# Side-chain swaps in a minibinder against phytanoyl-CoA dioxygenase

The target was phytanoyl-CoA dioxygenase from Alphaproteobacteria.

Target sequence: MPLTLVTHGAQHLPAALSPADLATIEAALAHLPPDQPGLRLASLPALGPLLGPTGPIGRHAAVHQGAASRPVRAILFDKSATTNWALGWHQDRTIAVRRRIDMAGFGPWTMKSGIQHVAPPQSLLDAMVTLRLHLDPVDADNAPLLIAPGSHHHGRVAEADVATLVARCGIHPCLAARGDIWLYATPILHASDAATNPRHRRVLQLDYSADPLPDGLEWLGV

Starting binder sequence: MSYRLLIKVIRKNKDYGDVIVEYWENEKGFRMVKATPLDYSLFEDSIDLIQFAFEVIKEVLSQ

Folding the sequences together gives this model.
Amino acid sequence: MPLTLVTHGAQHLPAALSPADLATIEAALAHLPPDQPGLRLASLPALGPLLGPTGPIGRHAAVHQGAASRPVRAILFDKSATTNWALGWHQDRTIAVRRRIDMAGFGPWTMKSGIQHVAPPQSLLDAMVTLRLHLDPVDADNAPLLIAPGSHHHGRVAEADVATLVARCGIHPCLAARGDIWLYATPILHASDAATNPRHRRVLQLDYSADPLPDGLEWLGV
Amino acid sequence: MSYRLLIKVIRKNKDYGDVIVEYWENEKGFRMVKATPLDYSLFEDSIDLIQFAFEVIKEVLSQ
Repeated sequence: MPLTLVTHGAQHLPAALSPADLATIEAALAHLPPDQPGLRLASLPALGPLLGPTGPIGRHAAVHQGAASRPVRAILFDKSATTNWALGWHQDRTIAVRRRIDMAGFGPWTMKSGIQHVAPPQSLLDAMVTLRLHLDPVDADNAPLLIAPGSHHHGRVAEADVATLVARCGIHPCLAARGDIWLYATPILHASDAATNPRHRRVLQLDYSADPLPDGLEWLGV
Repeated sequence: MSYRLLIKVIRKNKDYGDVIVEYWENEKGFRMVKATPLDYSLFEDSIDLIQFAFEVIKEVLSQ
């Protein structure tokens, strides 16, 4: 039966993006360099009305996080014949912030593409959701995201436990049509196999949080 | 069986530590890159790791 965010940690939102929404998104991304496996996006101001908590994209996170829900990180993925990759099972562990401010419970700090990142307390990640906006279709032979349903309930998963937890949870391939959204709990265990028949597969990934950061620390935002 | 290994190297990255970078080819001639940090605790999100791995493969292939 269909997956739900609370029980399984992921939910498919078919045809959630209208043709007009897709055109707006593609126009906002048109200036970006081609043929990259992925790009961290520091700002998407043209998408503000779509990404806000009442907009056609952001409302899907706001249903779970409330009116304070906002986009806090954006990554454009593109898998194609020239940018085909595989990654093993892992979970997201960091947030993007405007600048480093040392404080208890936050660390280690890393710089990625000139953007400050930090590992926050697990409770902050556990409250985050991620939206994957599918700009191109994803069939079984074109590297769908793989998730382990229910694995989001286990907090930070130690390396020794990953394979066993994935086996217990099972594996779900997140197939999508152009204009679909996959919503998932940010800490869900996930993986990506290489495409066996690679075709252009753009995904705009957006992390959402309703949580303020402590002590003057600021989300990068989108 | 789809993919066979062409290149396997280890390269140091300032953020991910030592990373195993693999380059594979399937029977249709499609290529792919796989990246695995040796320290799992540094395996946090995917995009800069993937970009690093492609850069490593480009460098190795240019030799």

All structures and binding outcomes here came from computation, not from measurement.

## Round 1: K14S and N26L

Swapping in K14S and N26L left the prediction about level, so the starting sequence remained the working design. On the binder's second strand, Asn26 had hydrogen-bonded to the backbone of target Thr196, which leucine's side chain could not do. In a binder loop, Lys14 had only grazed target Met111, and serine found no lasting partner. Neither original side chain appeared essential.

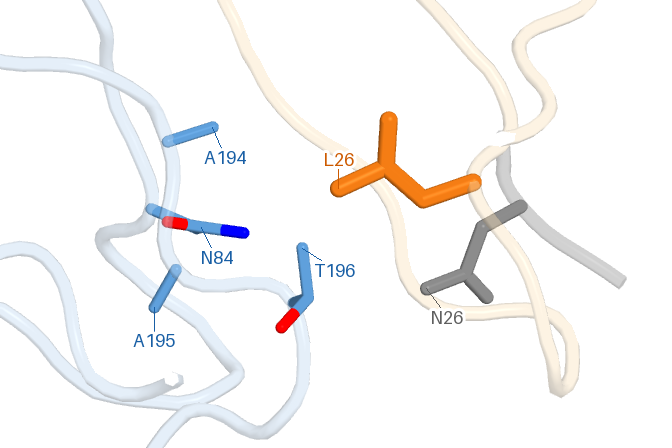
N26L, with the old side chain in gray, the new one in orange, and target Asn84, Ala194, Ala195 and Thr196 in blue. Dashes in these pictures mark polar contacts in a single prediction; the text follows the consensus of the predictions, so the two can differ.

## Round 2: F43K and I50R

F43K with I50R came out behind in the prediction and was dropped. In the binder loop before the helix, Lys43 kept phenylalanine's contacts with target Leu87 and His90 and added a hydrogen bond to the Trp89 backbone. In the helix, Ile50 had rested against target Pro37, Trp85 and Leu87; arginine traded Leu87 for Phe77. A charge among these nonpolar residues may have been costly, though neither swap was tested alone.

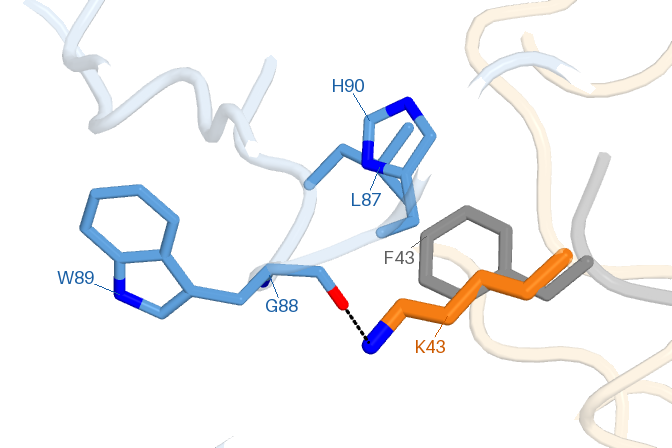
F43K beside target Leu87, Gly88, Trp89 and His90.

## Round 3: D45E

D45E came out ahead in the prediction and entered the working design. Asp45, in the same binder loop, had formed salt bridges with target Arg40, Arg73 and Lys112. Glutamate kept those with Arg40 and Lys112 and also lay against target Ile75 and Asp92, while the backbone of binder Phe43 gained a hydrogen bond to target Arg93. The extra methylene probably let the loop settle better without changing its charge.

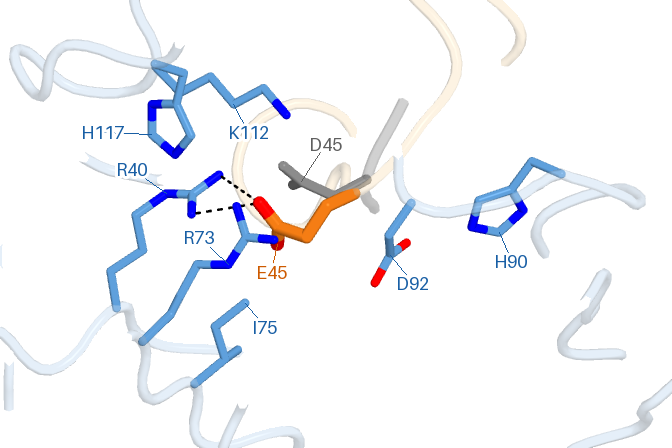
D45E among target residues including Arg40, Arg73, Ile75, Asp92 and Lys112.

## Round 4: F43H and I50M

The prediction put F43H with I50M far behind, and neither was kept. Binder His43 still met target Leu87 and Gly88 but lost His90, while binder Met50 lost isoleucine's contact with target Leu87. Backbone hydrogen bonds from binder positions 40, 41 and 43 to target Arg93 all disappeared. This suggested a loosened loop, for which either swap could have been responsible.

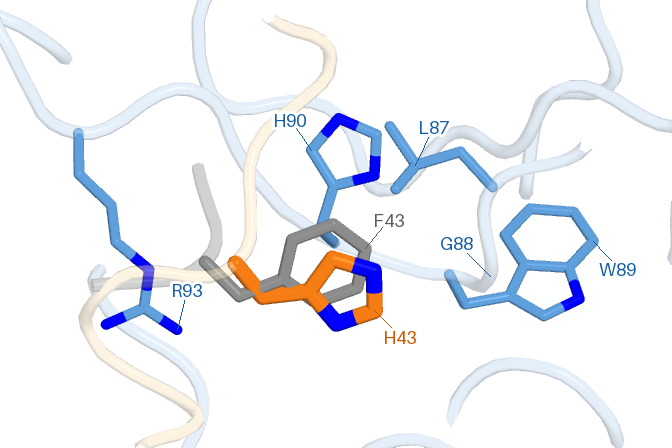
F43H with target Leu87, Gly88, Trp89, His90 and Arg93.

## Round 5: R31V and L42A

R31V and L42A together fell behind in the prediction and were set aside. On the binder's third strand, position 31 bonded to target Asn84 through its backbone, so valine preserved that link. In the loop, alanine gave up leucine's faint contacts with target Arg93 and Thr110. A little packing vanished elsewhere, but the contacts did not clearly explain the setback.

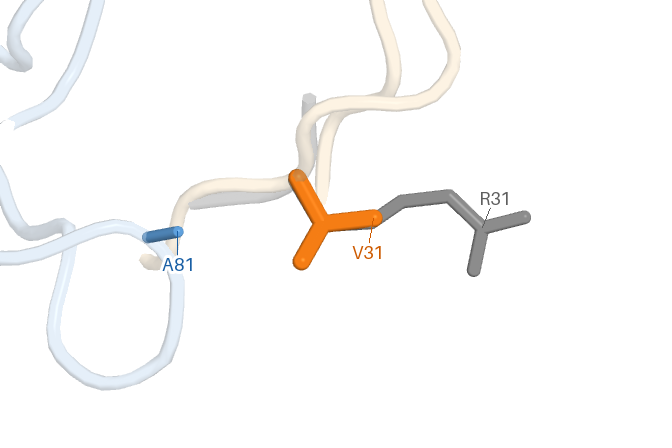
R31V near target Ala81.

## Round 6: E44N and Q51L

With E44N and Q51L, the prediction hardly moved, and the working design stood. Binder Asn44 stayed against target Arg93 and Thr94 but lost glutamate's salt bridge to Lys112. It also removed a negative charge near target Asp92, which may have compensated. In the binder's helix, Leu51 kept glutamine's contact with target Pro37 but could not hydrogen-bond to the Gly38 backbone.

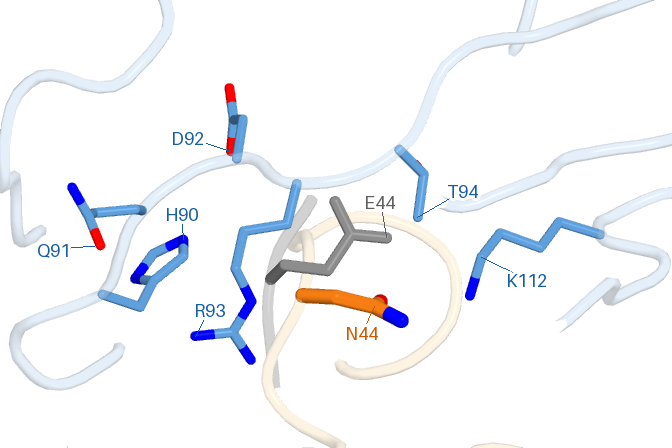
E44N near target residues including Asp92, Arg93, Thr94 and Lys112.

## Round 7: Y3W and D48E

Y3W plus D48E moved ahead in the prediction, and both were carried forward. On the binder's first strand, tryptophan gave up tyrosine's hydrogen bonds to target Asn84 and Ala195 and laid its larger ring against Ala194 and Thr196. In the helix, Glu48 reproduced aspartate's salt bridge to target Arg40 and hydrogen bonds to Ser113. The contacts changed more at position 3, but the gain belonged to the pair.

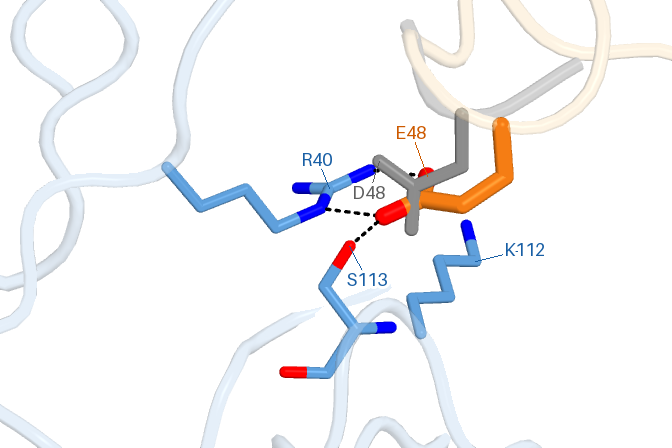
D48E facing target Arg40, Lys112 and Ser113.

## Round 8: E45Q and E48K

Combining E45Q with E48K landed far behind in the prediction, so both glutamates stayed. Binder Lys48 lost the salt bridge to target Arg40 and the hydrogen bonds to Ser113. Binder Glu45, by now modelled against target Phe77 and His90 without its earlier salt bridges, gave way to a glutamine that still reached both. A plausible cause was the positive charge introduced beside target Arg40 and Lys112, perhaps compounded by removing the second acid.

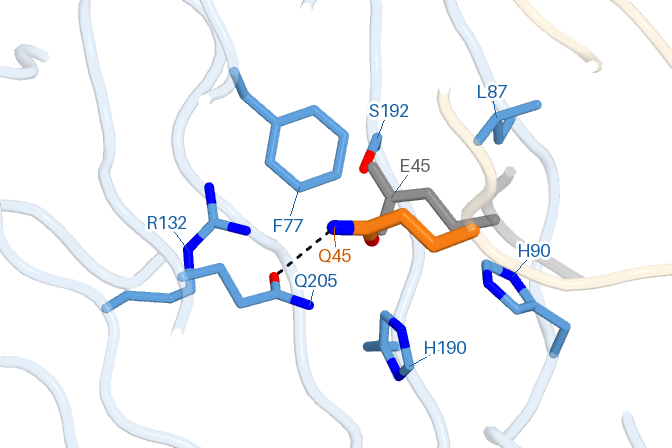
E45Q among target residues including Phe77, Leu87, His90 and Arg132.

## Round 9: F43M and E48D

F43M and E48D roughly tied with the working design in the prediction and were not adopted. Binder Met43 touched only target His90, where phenylalanine had also covered Leu87 and Gly88, although neighboring loop residues gained hydrogen bonds. Binder Asp48 kept the bonds to target Arg40 and Ser113, suggesting that either acid fitted there.

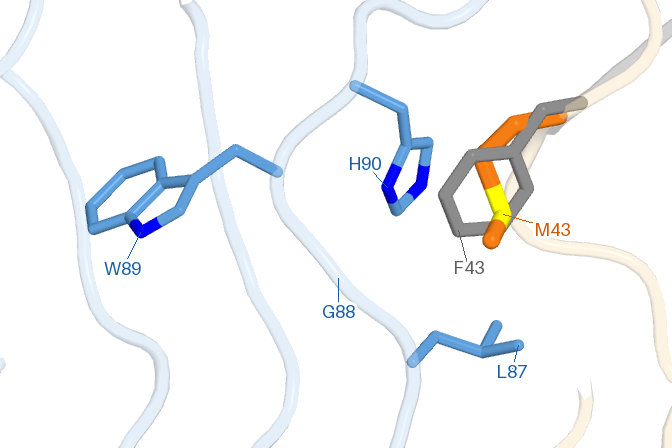
F43M alongside target Leu87, Gly88, Trp89 and His90.

## Round 10: Y40E and F43R

The variant carrying Y40E and F43R came out behind in the prediction and was discarded. In the binder's loop, Tyr40 had hydrogen-bonded to target Arg93 and leaned on Arg93, Glu159 and Val162. Glutamate retained only Glu159, a like charge, and binder Arg43 held none of phenylalanine's contacts. Repulsion and the loss of the tyrosine ring may have unsettled this stretch.

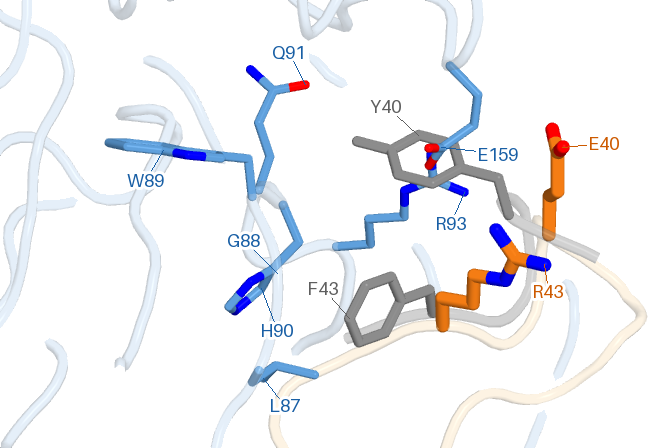
Y40E and F43R with target residues including Leu87, His90, Arg93 and Glu159.

## Round 11: E44Q and E48Q

E44Q with E48Q finished behind in the prediction, leaving the working design unchanged. The amides preserved size but removed charge: binder position 44 lost its salt bridge to target Lys112 and hydrogen bond to Thr94, and binder position 48 lost its bonds to target Arg40 and Ser113. Neutralizing both at once probably reduced the modelled attraction to this basic patch.

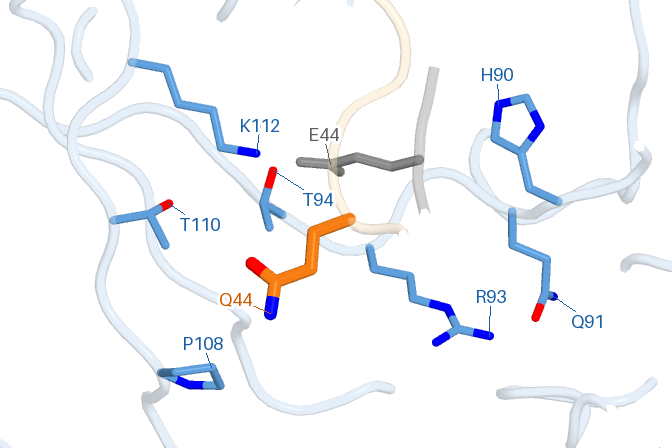
E44Q near target residues including Arg93, Thr94 and Lys112.

## Round 12: A35I and F43R

A35I and F43R came out far ahead in the prediction, and both joined the working design. On the binder's third strand, Ile35 kept alanine's backbone pairing with target Ala86 and added nonpolar contact with Trp85, which binder Glu45 now also reached. Binder Arg43 lay along target Leu87 and His90, as phenylalanine had, and hydrogen-bonded to the Trp89 backbone.

The same arginine had found no stable partner alongside Y40E, so its value seemed to depend on its neighbors. Ile35 may have filled space beside the target's tryptophan, but its share of the gain was not isolated.

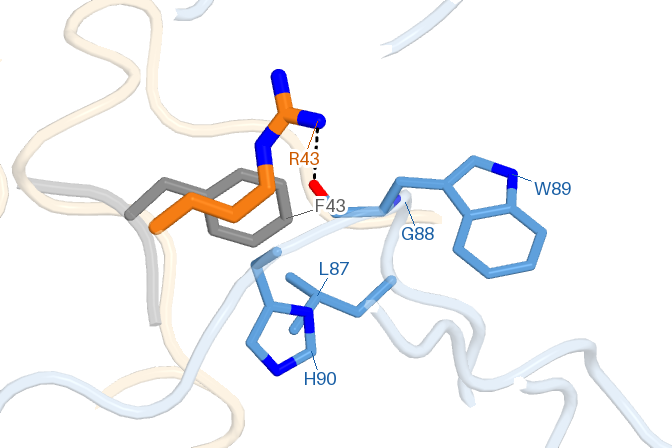
F43R beside target Leu87, Gly88, Trp89 and His90.

## Round 13: R43D and E44K

Reversing two charges with R43D and E44K sent the design far behind in the prediction, and both swaps were dropped. The binder residues exchanged partners: Asp43 took over the salt bridge to target Lys112, while Lys44 met target His90 and paired with Glu159. Binder Tyr40 lost target His90 and Val162. The new salt bridges apparently did not make up for rearranging the loop.

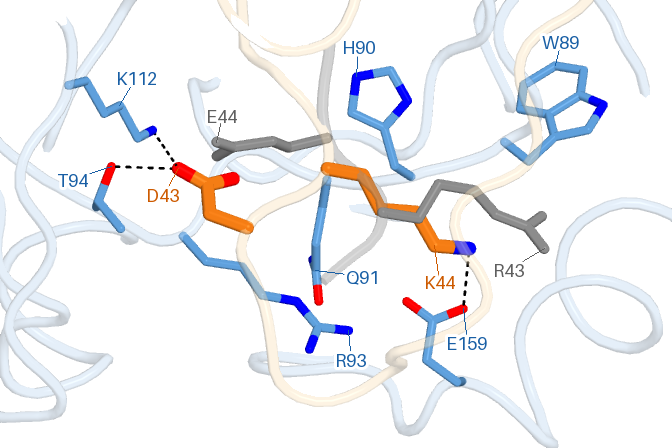
R43D and E44K, with the old binder laid onto the new pose, near target residues including His90, Thr94, Lys112 and Glu159.

## Round 14: S41A and I47P

S41A with I47P made little difference to the prediction and was not retained. Binder Ala41 lost the backbone hydrogen bond to target Arg93. Binder Pro47 kept isoleucine's contacts with target Gly38, Leu39 and Ile75, exchanging Phe77 for Arg40. Proline was probably tolerated because it sat at the start of the helix, where its ring disrupts little.

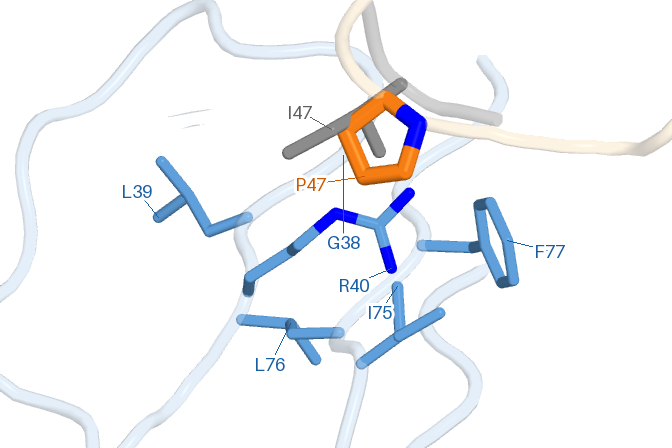
I47P against target Gly38, Leu39, Arg40, Ile75, Leu76 and Phe77.

## Round 15: E48Q

On its own, E48Q ran about even in the prediction, and the working design kept glutamate. Binder Gln48 replaced the salt bridge to target Arg40 with a hydrogen bond and still bonded to Ser113. A neutral polar group therefore seemed sufficient here. The setback in round 11 may have reflected E44Q, the combined loss of two acids, or the earlier sequence background.

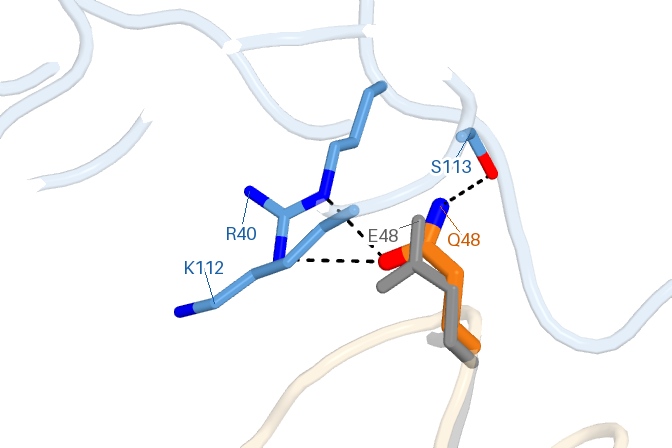
E48Q facing target Arg40, Lys112 and Ser113.

## The final design

The best design in the series carried Y3W, A35I, F43R, D45E and D48E. It came out far ahead of the starting sequence in the prediction, with a confidently modelled interface.

Final binder sequence: MSWRLLIKVIRKNKDYGDVIVEYWENEKGFRMVKITPLDYSLREESIELIQFAFEVIKEVLSQ

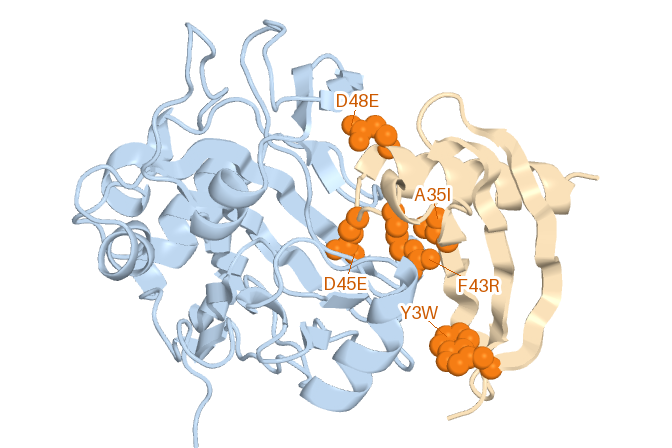
The whole final complex, with the target in pale blue, the binder in pale orange, and side chains that differ from the start as orange spheres.

## What this target wanted from a binder

The predictions favored a binder whose third strand paired with target Asn84 and Ala86 through the backbone at positions 31, 33 and 35. Larger hydrophobic side chains came ahead nearby, each as half of a pair: binder Ile35 against target Trp85, and binder Trp3 against target Thr196.

In the binder's loop, they favored tyrosine at 40, a long side chain such as arginine at 43 lying along target Leu87 and His90, and glutamate at 45, the only swap to come ahead alone. Binder Glu44 paired with target Lys112, although asparagine was tolerated. In the binder's helix, nonpolar residues at 47, 50 and 54 covered the target surface around Pro37, Phe77 and Trp85, while position 48 accepted either acid or glutamine to bond with target Arg40 and Ser113.

The changes to avoid were all seen in paired swaps: an acid at binder position 40, reversed charges at 43 and 44, lysine at 48 with a neutral 45, glutamine at both 44 and 48, R31V with L42A, and replacing Ile50 with arginine or methionine alongside lysine or histidine, respectively, at 43.